User: A lysine on a loop of the target, an FAD/NAD(P)-binding domain-containing protein from Alicyclobacillaceae, is ringed by VH side chains of an antibody Fv design.

The target sequence is MDVLIIGGGVAGLSCALYTRKAGMKTLVLDQQKSQISQVKAVFNYPGVAQPISGDQWLSEARQQVTQLGGEIVTATVTGFTTKDRPYTVQTEDGQSYTAPYLVLAVNLGYELLTKHDFTLSVNEHVPSKKIRYVNETSFDGKTPYEGIYVAGLLANVPSQSVIAAGQGAFVGVQIASDFLQKPFMWHD

The starting Fv is VH: EVQLVESGAEVKKPGSSVKVSCKASGGNFSKAVYSWVRQAPGQGLEWMGGIYPLRGYINYAQKFQGRVTITADRSTSTVYMELSGLRSEDTAVYYCARLDSDDLDQDTILWGRGTLVTVSS VL: QSVLTQPPSASGTPGQRVTISCSGSSSNIEANEVYWYQQLPGTAPKLLIYRDNKRASGVPDRFSGSKSGTSASLAISGLRSEDEADYYCATDPLFDIITVFGGGTKLTVL

The two are predicted to dock like this:
């Protein structure tokens, strides 16, 4: 694999779409716990003129990724490495996956990140006080570890699906550009 | 150490308004969430609304939408709840509650002692 | 309607284990975090359990919370006379400031 994406929500799938368009072997490790799945009608996503459910949005996004040759696996991540590239991800079923690029696109279960010297703070864009972000990250999702990025709420963005999609895509463009050693652009 | 000091008991006539205050001391006022919860005599707890002063975000329970106004004054570290069009069933103890969460997902919820509002004709 | 249902009363004798249930739906208990409050007679509520199963500071370990599907439970082991109080479950969403309270359970220690 060229890139492993932990989390199959809006940000993770948006990232995967762009890394696949760039020709990168892409695996999404999805725990099927995306918050958009609870939305009965999506009104706040430009381009969706007829409201669809969050589950329908996810189904269509997954289809886009798999039609481009991306892989999506239902798995719960129990650990990953950060010391040496390529990075290894372990799942609870005993499987192990390795890639030079790792994207962290999870919203809960922060113990997985704090075990690896990531420090977290409350994402103050979200009024519940329950959502965290990785300290010193921004919209580009870069972390201190080469090839490890954060996507979605972990990048300290507001809790809006269209922002998560845009930030996830930006992470994908950056990874693709680094992998290709030139600017990556997707024009239809 | 954070403390919440609510305003004193009030007696009001039907159709009037009441404004209850909740002064927070200690901690970071703007980074906590403040809720108003009422309890009529012999009844359960009822969430009325809340405010996150850092972002100016306010949310109200649907039952109170249009009658309740929650505001915050950062210079005095005080949250206010104003309830209009008072009726006898609005007789209750009105609590303010402060929620904060640290970077280790440890929640602190502190309750004021409550303000009794009595609506009588 | 997102109503959290608690039994109106519960009872036990000193030393017993008592559980108080909180029944809801996929849209409240399953989707959101559950909190438990104790209200002693004539006092303000006090947080016992937050985020489904975490004890608030200073709460004895004989209080515990759990959640399964659309139901949550507060368990009190080693019941004491000072545990006689009203107990409320509540749900708080992950992304907004909204609290829904259960109807409350009056615990009597016999």

What is this site like?

Reply: That lysine is Lys129, in a loop that also carries Glu124, Pro127 and Lys130, with Arg132 on the adjoining strand. All structures and changes in binding here are predictions, not measurements. Numbering is sequential along each chain; antibody residues are marked VH or VL, and the rest belong to the target.

User: What does VL D92E/P93D do?

Reply: It is predicted to improve binding and becomes the parent sequence. Both CDR-L3 positions only graze Lys130 before and after, but nearby VL Phe95 gains a backbone hydrogen bond with Ser128. Replacing proline may let the loop settle differently, though neither substitution is tested alone.

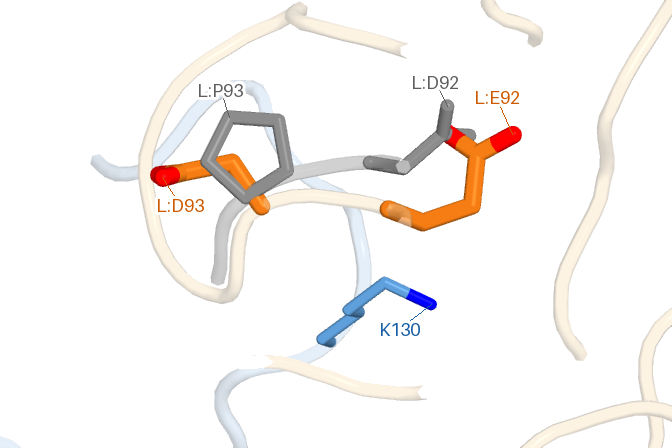
VL D92E/P93D beside Lys130, with old side chains gray, new ones orange and target residues blue. Only one of the repeated predictions is pictured each time, with dashes for its possible hydrogen bonds; the text follows the consensus of the predictions, so the two can differ.

User: And VL I97D, in the same loop?

Reply: The calculation strongly disfavors it and finds no reliable pose. VL Ile97 rests against Pro127, whose nonpolar ring probably makes a poor partner for a carboxylate.

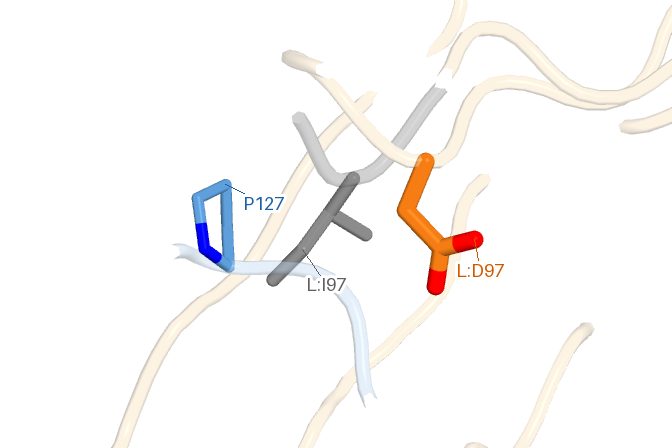
VL I97D next to Pro127.

User: What about VH R55Y/Y57K in CDR-H2?

Reply: Predicted binding diminishes sharply, and the pose becomes uncertain. In the parent, VH Arg55 hydrogen-bonds to His125 and VH Tyr57 lies against Pro127. Losing either the long donor or the aromatic face could be responsible.

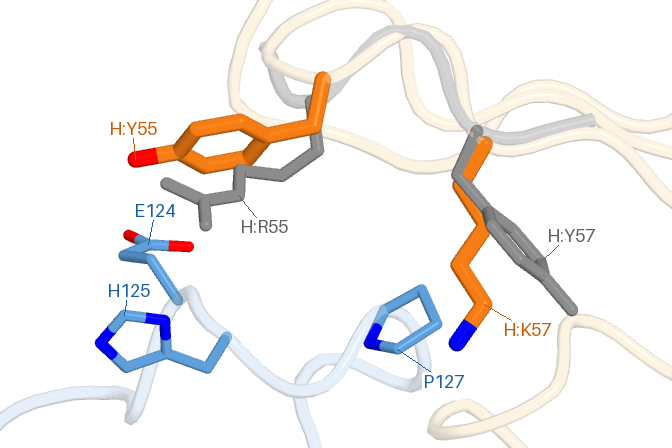
VH R55Y/Y57K overlaid on the parent's pose, near Glu124, His125 and Pro127.

User: How does VH R55K with VL F95K fare?

Reply: It is predicted to be highly deleterious, with no dependable pose. VL Phe95 nestles against Gln35, Val126 and Ile131, a largely nonpolar patch likely ill suited to lysine. The shorter VH Lys55 might also miss His125.

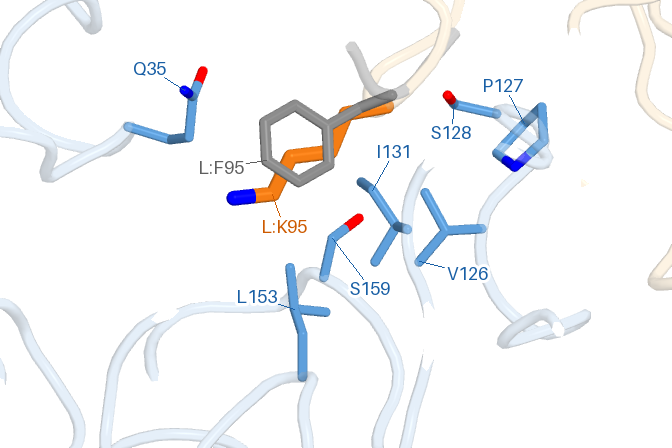
VL F95K among Gln35, Val126, Ile131 and neighboring target residues.

User: And VL Y35H/F95R?

Reply: The modelled interface deteriorates badly and cannot be placed with confidence. Charge again replaces the VL Phe95 ring, while histidine in CDR-L1 may not reproduce the hydrogen bond from VL Tyr35 to Lys130.

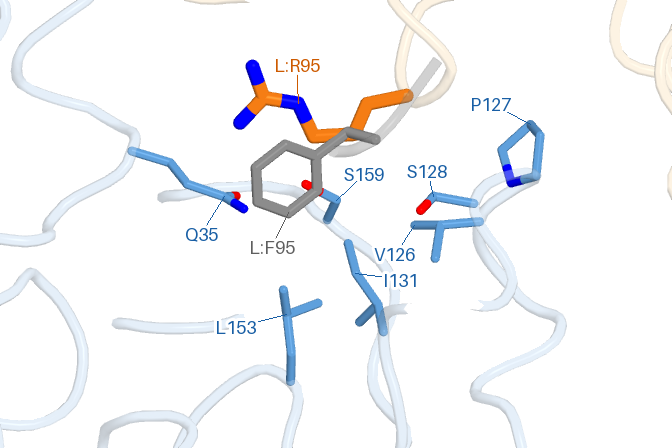
VL F95R facing the patch around Val126 and Ile131.

User: What happens with VH D105N and VL F95L?

Reply: This mutant is strongly disfavored by the calculation, its pose unresolved. Leucine stays nonpolar but may cover the Val126 patch less well. The CDR-H3 substitution also removes the charge that VH Asp105 pairs with Arg132, so the cause is ambiguous.

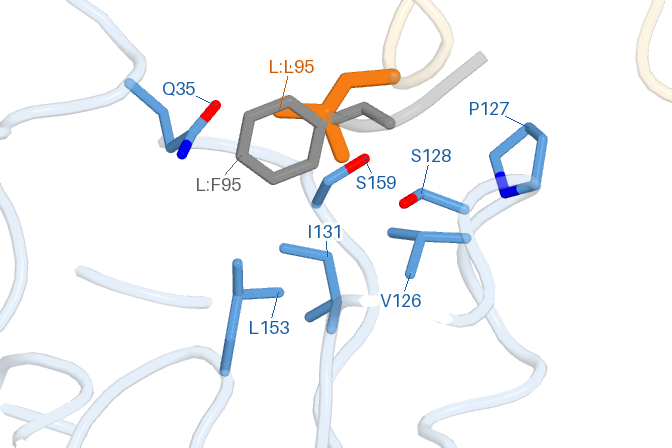
VL F95L near Gln35, Val126 and Ile131.

User: What of VH S101N with VL D93G?

Reply: The pair is predicted to be neutral, so the parent stays. In CDR-H3, VH Ser101 hydrogen-bonds to Arg132; asparagine does so through its backbone and also reaches the backbone of Ser128 and Lys129. VH Asp102 gains a salt bridge to Lys129 as VH Asp105 loses its own to Arg132, perhaps an even trade. VL position 93 remains marginal to the interface.

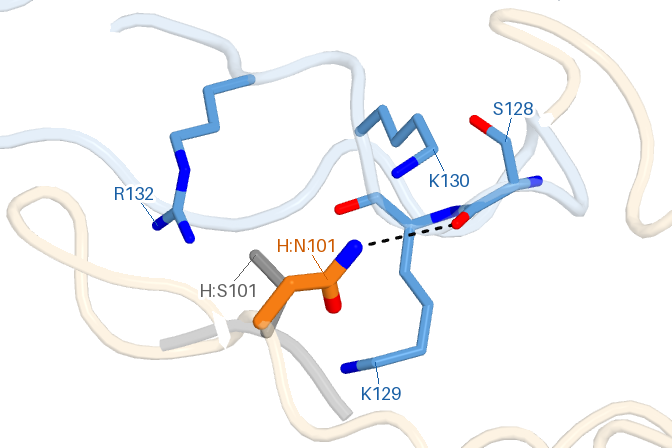
VH S101N with Ser128, Lys129, Lys130 and Arg132.

User: And VH N28T/Q106E?

Reply: Predicted binding is essentially unchanged, and neither substitution is kept. These CDR-H1 and CDR-H3 positions have no lasting target contact before or after.

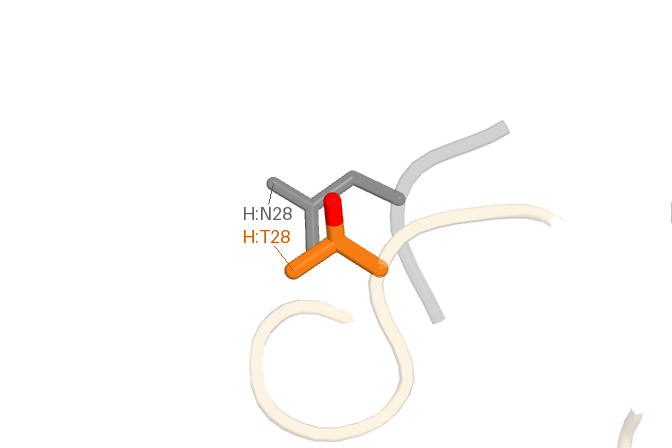
VH N28T, with no target residue near enough to draw.

User: How about VH Y52I with VL I97M?

Reply: They are predicted to impair binding severely, leaving no trustworthy pose. VH Tyr52, in CDR-H2, hydrogen-bonds to Glu124 and lies against Pro127 and Lys129. Isoleucine lacks both ring and hydroxyl, and flexible methionine may fit Pro127 less snugly than VL Ile97.

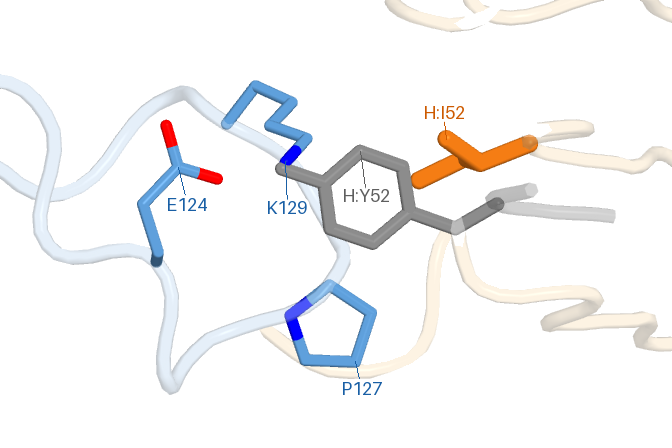
VH Y52I beside Glu124, Pro127 and Lys129.

User: What does VH D100Y with VL I97L do?

Reply: The calculation weighs heavily against it and settles on no pose. VH Asp100 only brushes Lys129, but tyrosine might crowd CDR-H3. Alternatively, Pro127 may need the particular branching of VL Ile97.

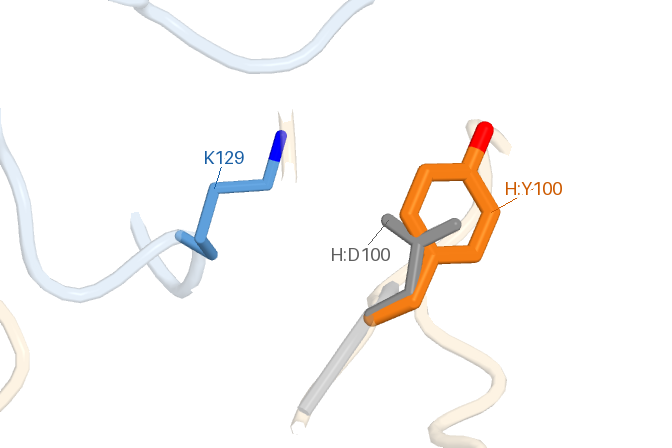
VH D100Y near Lys129, overlaid on the parent's pose.

User: And VH Y52F/S101G?

Reply: The modelled interface is about as good as before, and the parent is retained. VH Phe52 loses the hydrogen bond to Glu124 but touches Glu124, Pro127 and Lys129, suggesting that the hydroxyl is dispensable. VH Gly101 holds Arg132 through its backbone, and VH Asp102 again gains a salt bridge while VH Asp105 loses one.

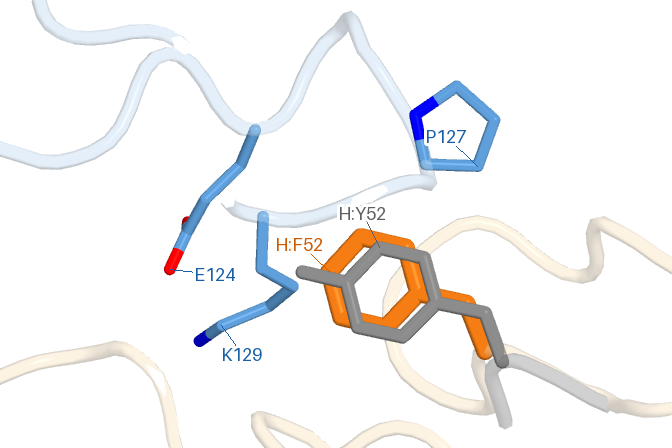
VH Y52F against Glu124, Pro127 and Lys129.

User: What about VH S101A with VL L94D?

Reply: Binding is predicted to diminish greatly, with no credible pose. Since glycine is tolerated at VH position 101, suspicion falls on VL Leu94. Its hydrogen bond to Ser128 uses the backbone, so aspartate would have to act indirectly, perhaps by reshaping CDR-L3.

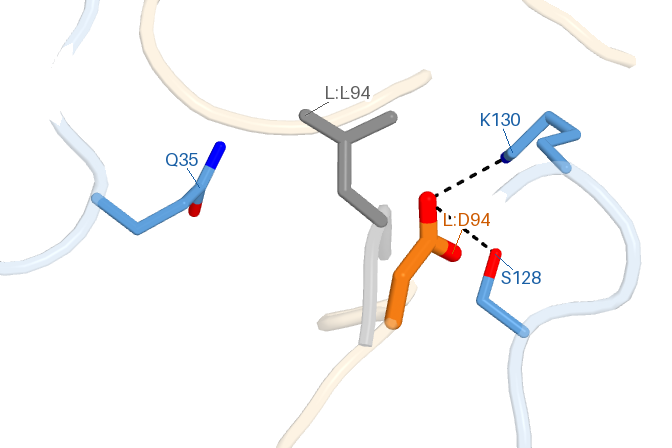
VL L94D near Gln35, Ser128 and Lys130.

User: And VH V33W with VL R51Q?

Reply: This mutant is predicted to be very deleterious. In CDR-H1, VH Val33 touches Lys129, whereas tryptophan makes no steady contact. In CDR-L2, glutamine removes a positive charge near Lys130 and Arg132 but gives up packing against Lys130. The VL Phe95 bond to Ser128 also disappears, so lost fit seemingly outweighs any relief of repulsion.

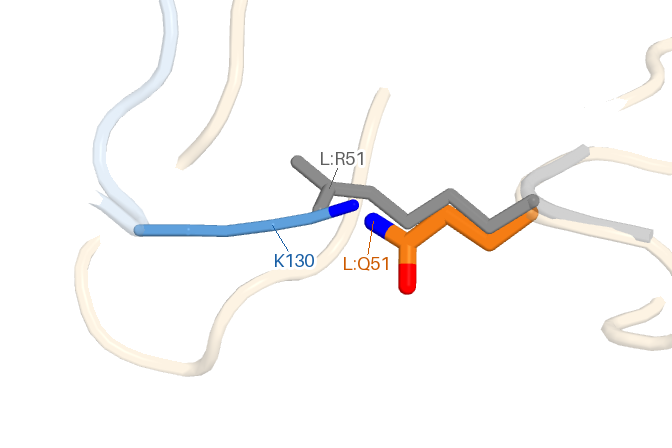
VL R51Q beside Lys130, with the parent overlaid on the mutant's pose.

User: How does VH S101D/D107E fare?

Reply: It is predicted to boost binding and becomes the parent sequence. VH Asp107 only skims Lys130, while the longer glutamate forms a salt bridge with it. VH Asp101 bonds to Arg132 through its backbone, and VH Asp102 pairs with Lys129. Better charge pairing is a plausible cause, though the substitutions are not separated.

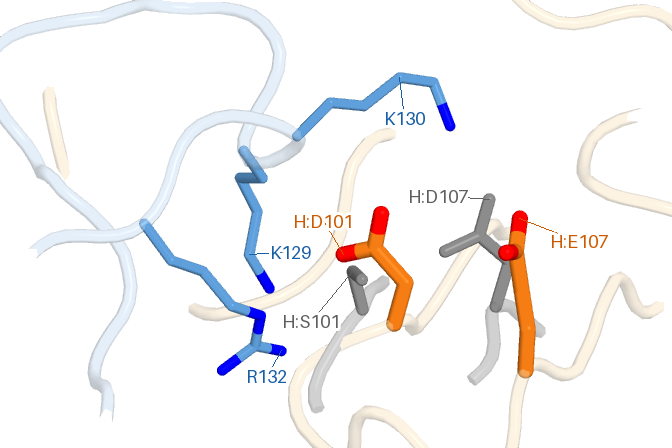
VH S101D/D107E with Lys129, Lys130 and Arg132.

User: And VH D101N on that parent?

Reply: The substitution is predicted to be beneficial and is kept. Asparagine preserves the backbone bond to Arg132, packs against Lys129 and hydrogen-bonds to its side chain and backbone. Unlike a carboxylate, its amide can donate to a backbone carbonyl, which may explain the gain. Its earlier neutral showing came in a different background, alongside VL D93G.

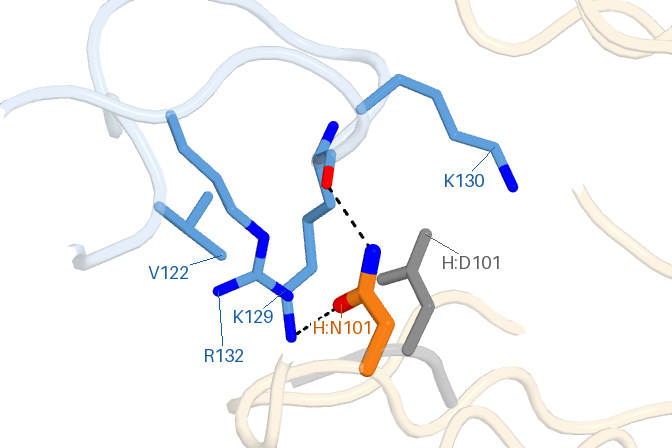
VH D101N among Val122, Lys129, Lys130 and Arg132.

User: Which design is best overall?

Reply: That mutant, carrying VH S101N/D107E and VL D92E/P93D relative to the start. It is predicted to bind far better than the starting Fv, with a confidently modelled interface.

Its sequence is VH: EVQLVESGAEVKKPGSSVKVSCKASGGNFSKAVYSWVRQAPGQGLEWMGGIYPLRGYINYAQKFQGRVTITADRSTSTVYMELSGLRSEDTAVYYCARLDNDDLDQETILWGRGTLVTVSS VL: QSVLTQPPSASGTPGQRVTISCSGSSSNIEANEVYWYQQLPGTAPKLLIYRDNKRASGVPDRFSGSKSGTSASLAISGLRSEDEADYYCATEDLFDIITVFGGGTKLTVL

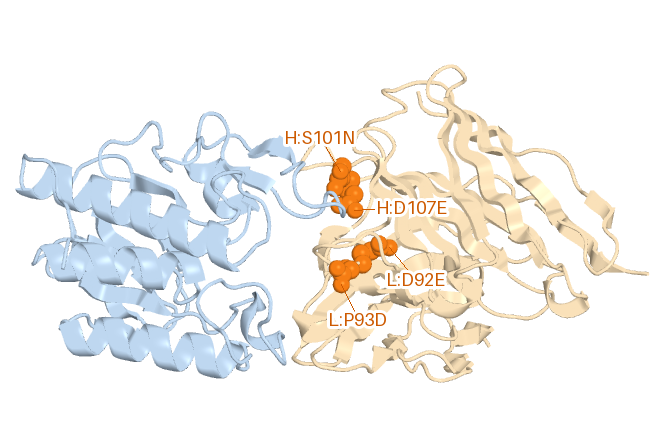
The final complex, with the target pale blue, the Fv pale orange and side chains differing from the start as orange spheres.

User: What does this target want from a binder?

Reply: The predictions favor acidic and hydrogen-bonding side chains around its two loop lysines. Lys129 takes an amide at VH 101 and a carboxylate at VH 102, with compact VH Val33 alongside. Lys130 takes VH Glu107, VL Glu33 and VL Tyr35, while Arg132 bonds to the CDR-H3 backbone.

They also favor close nonpolar packing: VL Phe95 against Val126 and Ile131, VL Ile97 and VH Tyr57 against Pro127, and an aromatic ring at VH 52. Avoid aspartate at VL 97. Evidence from paired substitutions also cautions against replacing VL Phe95, putting charge at VL 94 or VH 57, and adding bulk at VH 33 or VH 100.